User: The target is a TAL effector repeat-containing protein from Burkholderiaceae.

Target sequence: MQAVLDYEQVFRQRGFARVDIIKITGNDGGAQALKAVIVHGSTLNERGYSGANIVKIAGNGGGARAIEAVVMHGPTLCERGYSRTDIVKITDNNGGAQALKAVFEHGPAFTQAGRSNEDIVDMAARIGAAGQIRKMAAQLSKRQ

Starting binder sequence: SNKTLEQRRVFMEGYFRNFQRLVALSLKDGDKAEGLELARAIKKVLAKAGVSKKDYDSFDKAINNVIEIIRAQ

Structure prediction before any mutation:
Amino acid sequence: MQAVLDYEQVFRQRGFARVDIIKITGNDGGAQALKAVIVHGSTLNERGYSGANIVKIAGNGGGARAIEAVVMHGPTLCERGYSRTDIVKITDNNGGAQALKAVFEHGPAFTQAGRSNEDIVDMAARIGAAGQIRKMAAQLSKRQ
Amino acid sequence: SNKTLEQRRVFMEGYFRNFQRLVALSLKDGDKAEGLELARAIKKVLAKAGVSKKDYDSFDKAINNVIEIIRAQ
């Protein structure tokens, strides 16, 4: 609660609107999500994520972890041909950090099995996707 | 998560107070449009807050009262 007001001036100085504070903080761990945007926002901007992209990544349950996962794994996923839009889609759900990590860890196995990046994004861009992706990856391993 | 209805209500109460303070800042700046945008945003938060129907209706009414205050400025 008080963290929202403490960061309002800083957040505004970085070009975010007051409404973005509500969007980022309106979930479990919202104060941590706001801090993650303050800490990592310029790095994500330099990589081409818009303010609107950052708000979508941060604005779900576990948004701090989602921001951190994009910082950590985003460049590798871009090298594999995922767009920034794809990465935002994957992370714009509760548990989005875990979905992104599952794509990072298991995406190559799905590609080897003939799935496009578009198919992998569609699997990942939903609530509960990380568990389903890990289960499906385990099934692929059993066929080998 | 497995939060209780009471925990969800208490979380939403704190969030409503922050909403009111942000609206006050918007009105101090003369920005009614921002105040209304804040109200739309907190309604989306309320829709996914998982509070009881009674608490949902109470918060929704309180948000609408704030909207009326904004429009009266």

Expert: All structures and changes in binding here are computed predictions, not measurements.

User: What happens with asparagine in place of the binder's Leu38, which rests on the target's Arg18, Val19 and Ile22 from helix 2?

Expert: Predicted affinity is lower, and the model cannot place the variant reliably. Leucine probably covers a greasy patch that a polar amide suits poorly.

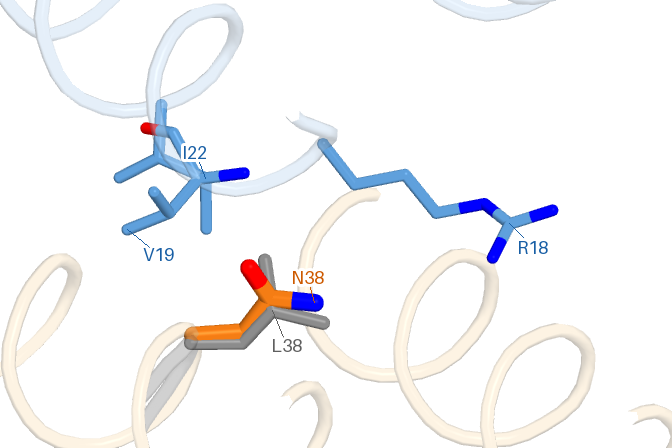
Asparagine in place of Leu38, overlaid on the parent's pose near target Arg18, Val19 and Ile22, with the old side chain gray, the new one orange and target residues blue. Only one of the repeated predictions is pictured each time, with dashes for its possible hydrogen bonds; the discussion ignores those that don't recur across predictions.

User: What about aspartate in place of Asn64, in the binder's helix 3, where it has no steady target contact?

Expert: This variant is predicted to bind more tightly and becomes the parent sequence, the one that further mutations build on. Asp64 makes no steady contact either, so the contacts do not explain the gain.

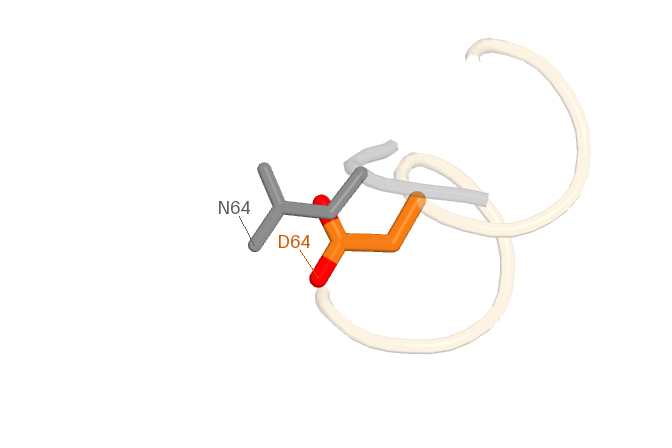
Aspartate in place of Asn64, with no target residue close enough to draw.

User: And lysine in place of Arg17, a helix 1 residue of the binder with no lasting hold on the target?

Expert: Predicted affinity is about the same, so Arg17 stays. The lysine also lacks a steady partner, and it preserves the positive charge.

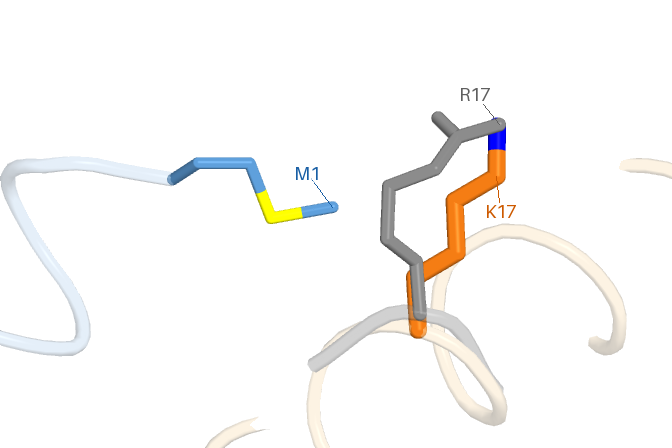
Lysine in place of Arg17, with target Met1.

User: Next come phenylalanine in place of both Tyr15 and Leu22, and glutamine in place of Leu25. Tyr15 hydrogen-bonds to the backbone of target Ile22 and lies against Ile22, Thr25 and Gly26. Leu22 touches target Ile21 and Ile22, while Leu25 touches Glu8 and Arg18.

Expert: The variant is predicted to bind far more weakly, with no dependable docking arrangement. It removes a hydroxyl, adds bulk and makes a packing residue polar all at once, so the cause cannot be singled out.

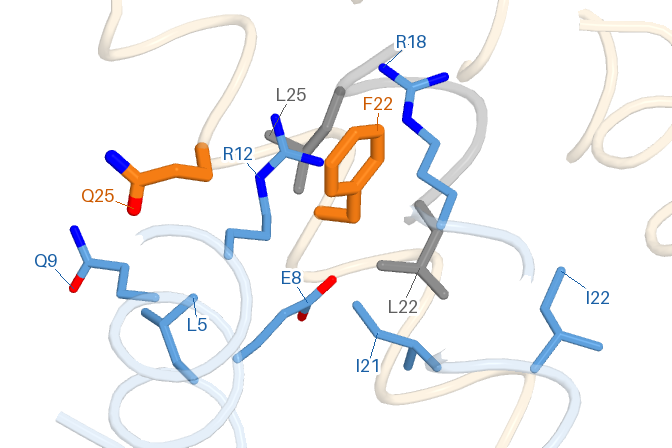
Phenylalanine in place of Leu22 and glutamine in place of Leu25, with target residues including Glu8, Arg18, Ile21 and Ile22.

User: How about arginine in place of Asp29, aspartate in place of Glu34 and leucine in place of Ala41? Both original acids form salt bridges with target Arg18, and Ala41 sits against target Ile22.

Expert: Predicted affinity is much lower, and the binder's position is uncertain. Arg29 may repel the target's arginine, the shorter Asp34 may not reach it, and Leu41 may crowd Ile22.

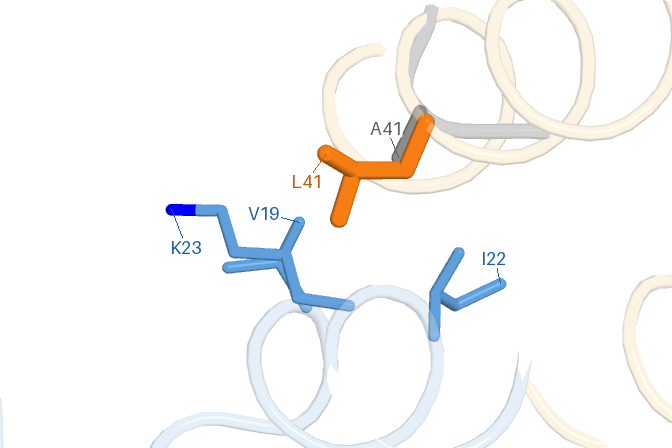
Leucine in place of Ala41, overlaid on the parent's pose near target Val19, Ile22 and Lys23.

User: Suppose we have histidine in place of Asn18, methionine in place of Glu37 and valine in place of Leu38. The originals touch, respectively, the target's Met1, its Val19, and its Arg18, Val19 and Ile22.

Expert: This combination is predicted to bind much more weakly and yields no trustworthy complex. Valine may be too short to fill leucine's space, though the other mutations could matter as much.

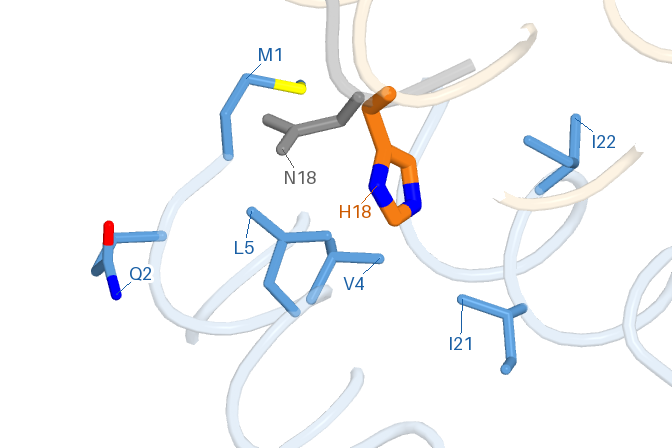
Histidine in place of Asn18, with target residues including Met1, Val4 and Leu5.

User: What does phenylalanine in place of Leu25 do alone? That leucine nestles against the target's Glu8 and Arg18.

Expert: Predicted affinity is lower, and the docking becomes uncertain. Both side chains are hydrophobic, so shape is the likely issue: a broad, rigid ring may fit poorly against these charged residues' carbon stems.

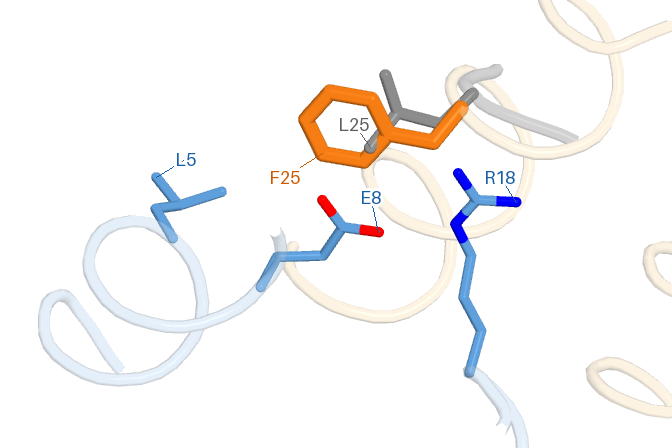
Phenylalanine in place of Leu25, with target Leu5, Glu8 and Arg18.

User: Consider glutamate in place of Ser26, serine in place of Glu37 and tyrosine in place of Lys48. Ser26 grazes target Arg18, Glu37 leans on Val19, and Lys48 just brushes Asn27.

Expert: The variant is predicted to bind far more weakly, without a convincing bound structure. An extra acid near Arg18 looks attractive, but it may lack room, or changes at the other positions may outweigh it.

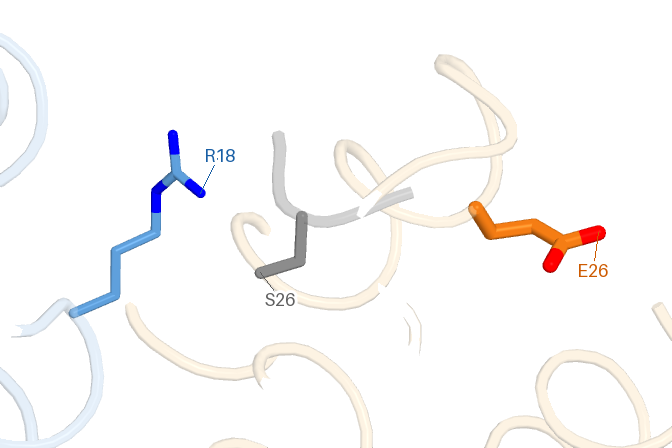
Glutamate in place of Ser26, overlaid on the parent's pose near target Arg18.

User: And lysine in place of Arg21, which has no consistent target contact in the current parent sequence?

Expert: Predicted affinity is essentially unchanged, and the mutation is not kept. Lys21 finds no regular partner either, as might be expected of a like-charged swap at the interface's edge.

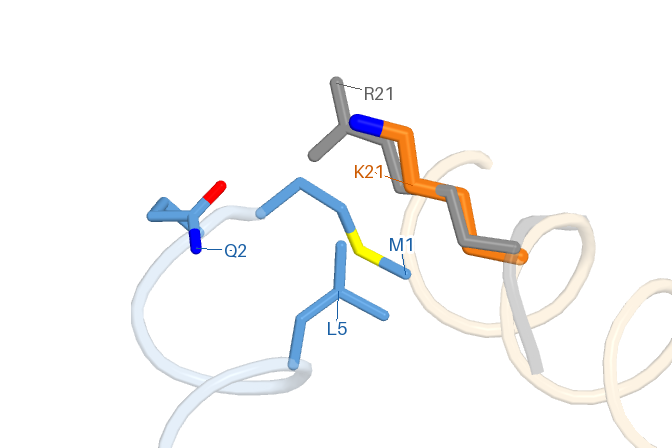
Lysine in place of Arg21, with target Met1, Gln2 and Leu5.

User: What about asparagine in place of the binder's Ile42, which only skims target Ile22?

Expert: It is predicted to bind about as tightly, so Ile42 remains. Asn42 has no steady contact, and the binder's Ala41 loses Ile22 while its Lys3 gains packing on target Asp28. Position 42 apparently contributes little to the interface.

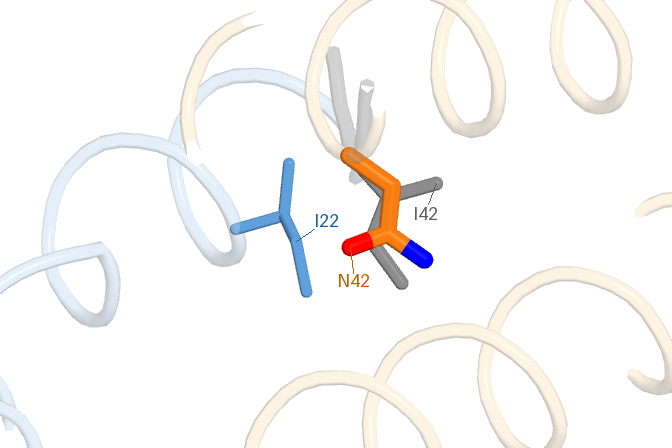
Asparagine in place of Ile42, with target Ile22.

User: Now take asparagine in place of Tyr15, with lysine in place of both Arg17 and Arg21. The tyrosine bonds to target Ile22's backbone and covers Ile22, Thr25 and Gly26; neither arginine has a steady contact.

Expert: Predicted affinity is much higher, and all three mutations enter the parent sequence. Asn15 hydrogen-bonds to target Thr25, Lys21 packs against target Val4, and Lys17 remains free. The binder's Phe11 now meets target Gly26 and Asn27, and its Phe19 meets Ile22.

A smaller residue at 15 may let those neighboring rings settle onto the target. Each lysine alone made little difference, but Asn15 is not tested alone, so the gain belongs to the combination.

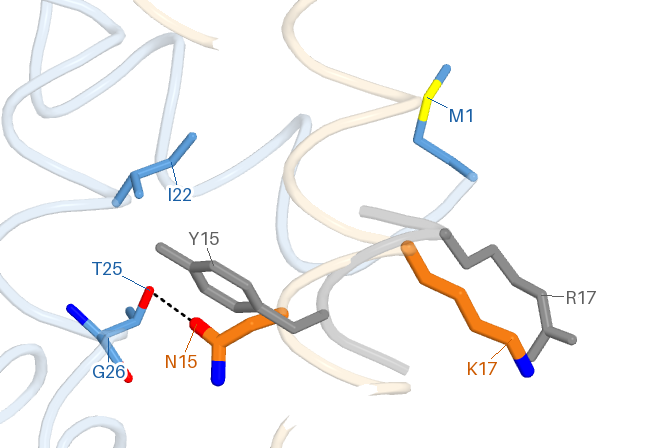
Asparagine in place of Tyr15 and lysine in place of Arg17, with target Met1, Ile22, Thr25 and Gly26.

User: What follows from asparagine in place of Phe19, phenylalanine in place of Leu25 and aspartate in place of Glu37? Phe19 touches target Ile22, Leu25 touches Leu5, Glu8 and Arg18, and Glu37 touches Val19.

Expert: The variant is predicted to bind much more weakly, and its placement is unreliable. Phe25 was already unfavorable alone, and losing the ring over Ile22 may add to the cost.

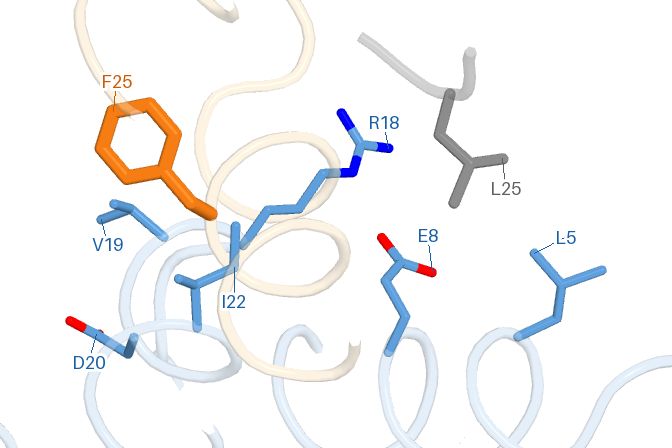
Phenylalanine in place of Leu25, overlaid on the parent's pose near target residues including Leu5, Glu8 and Arg18.

User: How about glutamine in place of Asn15, isoleucine in place of Val45 and threonine in place of Lys48? Asn15 and Lys48 hydrogen-bond to target Thr25 and Asn27 respectively, and Val45 lies on Gly26.

Expert: Predicted affinity is lower. Gln15 keeps a bond to Thr25 and also reaches its backbone, while Ile45 touches both Ile22 and Gly26. However, Thr48 loses Asn27, and the binder's Leu25 leaves target Leu5. The longer side chains may shift the fit enough to offset their added contacts.

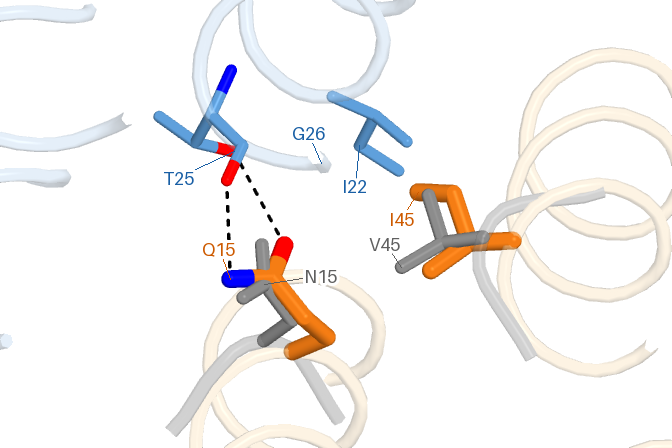
Glutamine in place of Asn15 and isoleucine in place of Val45, with target Ile22, Thr25 and Gly26.

User: Next are isoleucine in place of Phe11, asparagine in place of Leu38 and glutamate in place of Lys48. Phe11 covers target Gly26 and Asn27, Leu38 meets Arg18, Val19 and Ile22, and Lys48 bonds to Asn27.

Expert: Predicted affinity is far lower, with no well-defined complex. Asn38 was unfavorable alone; removing the flat ring and reversing the charge at 48 may compound that.

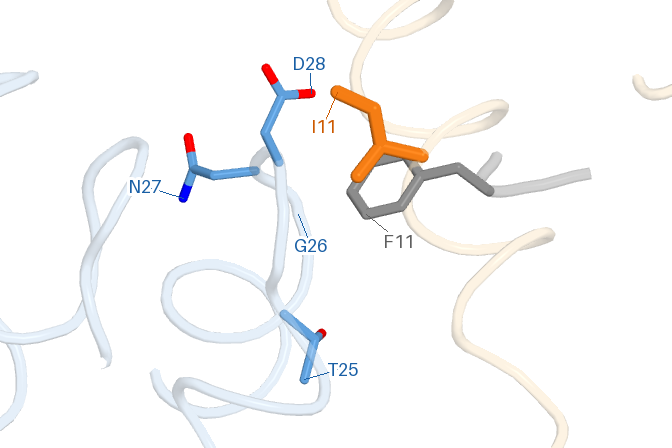
Isoleucine in place of Phe11, with target Thr25, Gly26, Asn27 and Asp28.

User: What about just glutamate in place of the binder's Leu22, which is surrounded by target Val4, Glu8, Arg18, Ile21 and Ile22?

Expert: This variant is predicted to bind far more weakly, and the model settles on no clear arrangement. Burying a charge among hydrophobic side chains, close to Glu8, probably costs more than pairing with Arg18 could repay.

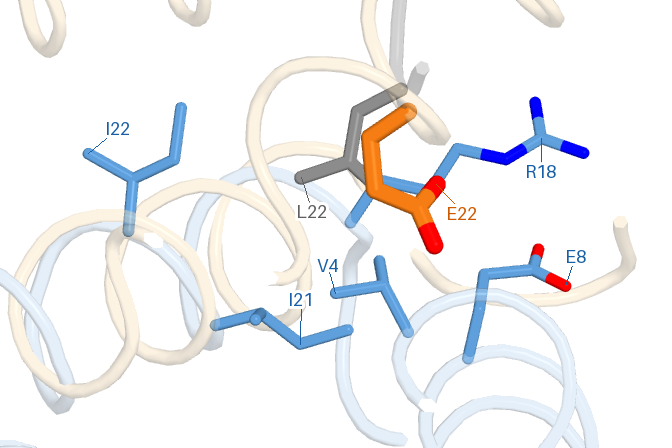
Glutamate in place of Leu22, overlaid on the parent's pose near target Val4, Glu8, Arg18, Ile21 and Ile22.

User: And aspartate in place of Ser1, alanine in place of Phe19 and asparagine in place of Glu34? Ser1 has no steady contact, Phe19 rests on target Ile22, and Glu34 both packs and pairs with target Arg18.

Expert: Predicted affinity is much lower, and the binding geometry is in doubt. Alanine gives up most of the hydrophobic surface and asparagine cannot form a salt bridge, so either could be responsible.

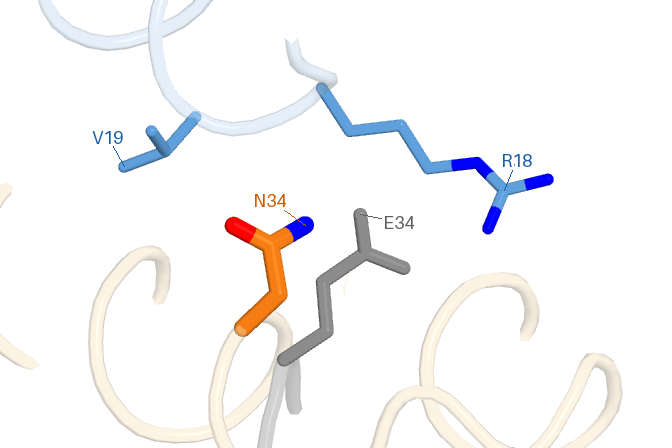
Asparagine in place of Glu34, overlaid on the parent's pose near target Arg18 and Val19.

User: Suppose we have arginine in place of Asn15, lysine in place of Gln20 and glutamine in place of Lys21. Asn15 bonds to target Thr25, Gln20 has no regular partner, and Lys21 touches target Val4.

Expert: The variant is predicted to bind more weakly. Arg15 hydrogen-bonds to the backbone of target Thr25 and Asn27 and lies on Gly26, while the binder's Phe11 loses Gly26 and Asn27. Lys20 stays free, and Gln21 touches target Met1 instead of Val4. The long arginine may displace Phe11, though its effect is not isolated.

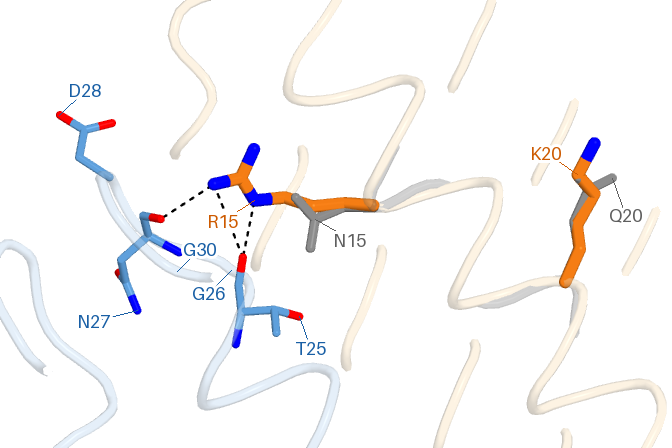
Arginine in place of Asn15 and lysine in place of Gln20, with target residues including Thr25, Gly26 and Asn27.

User: What of glutamine in place of Lys21, serine in place of Glu34 and alanine in place of Val45? The originals engage target Val4, Arg18 and Gly26, respectively.

Expert: Predicted affinity is far lower, and no reliable pose emerges. Losing Glu34's salt bridge and trimming the packing over Gly26 are plausible causes, but their effects cannot be separated from that of Gln21.

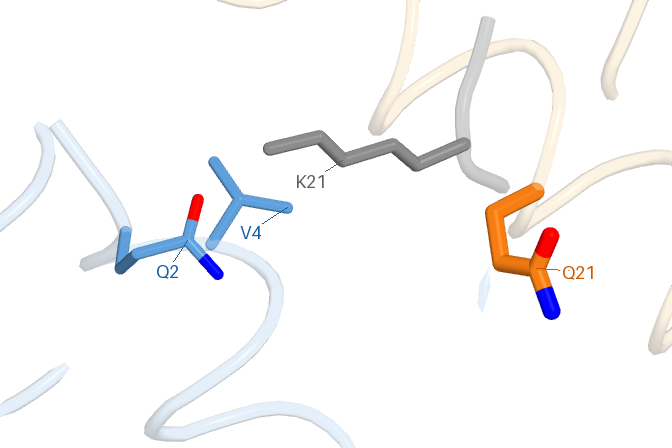
Glutamine in place of Lys21, with target Gln2 and Val4.

User: And asparagine in place of the binder's Glu37, which leans against target Val19?

Expert: Predicted affinity stays about level, so Glu37 is retained. Asn37 only grazes Val19, and the binder's Phe19 and Leu38 lose their packing on target Ile22. The contacts do not explain why this costs so little, but the charge at 37 seems dispensable.

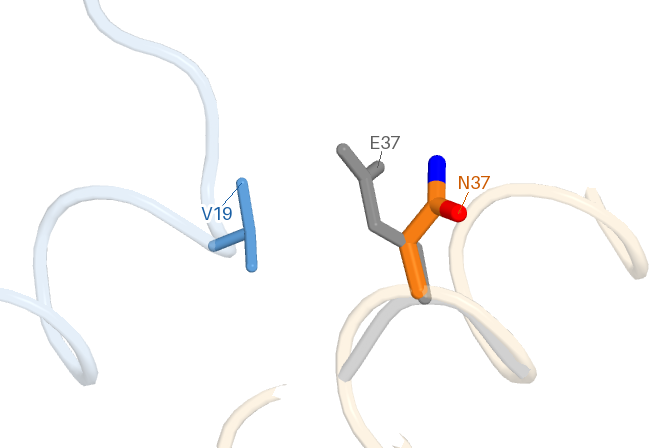
Asparagine in place of Glu37, with target Val19.

User: Which design comes out best overall?

Expert: It is the parent sequence carrying Asn15, Lys17, Lys21 and Asp64. It is predicted to bind far more tightly than the starting binder, with a confidently modelled interface.

Final binder sequence: SNKTLEQRRVFMEGNFKNFQKLVALSLKDGDKAEGLELARAIKKVLAKAGVSKKDYDSFDKAIDNVIEIIRAQ

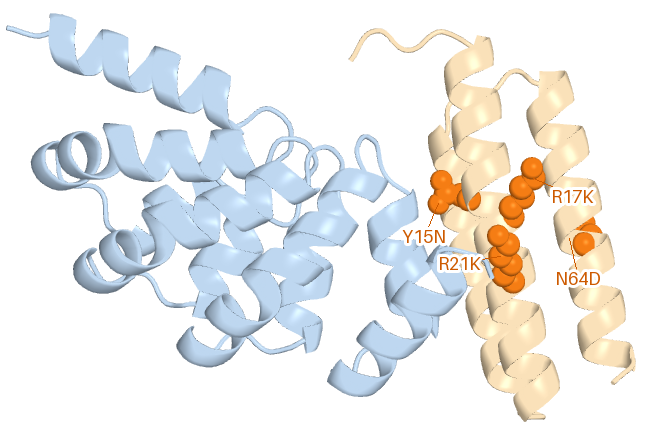
The final complex, with the target pale blue, the binder pale orange and side chains that differ from the start as orange spheres.

User: What does this target want from a binder?

Expert: The predictions favor hydrophobic packing around the target's Ile22 and the stem of Arg18, using the binder's helices 1 and 2. Binder Leu22, Leu25 and Leu38 have the clearest support, since a single replacement of each lowers predicted affinity. Phe19 and Ala41 complete the cover over Ile22.

Around that core, the best model pairs binder Asp29 with target Arg12 and Arg18, Glu34 with Arg18, and Lys3 with Asp28. Along target Thr25, Gly26 and Asn27, it uses a compact hydrogen-bonding Asn15, packing from Phe11 and Val45, and a hydrogen bond from Lys48. These preferences are less certain, because none is tested singly. Binder Asp64 is favored for reasons the contacts leave unexplained, while positions 17, 21, 37 and 42 tolerate the single mutations tried.

The predictions argue against a charge at binder position 22, a polar residue at 38 and an aromatic ring at 25. More tentatively, they discourage long or bulky side chains at 15 and any weakening of the acids facing target Arg18.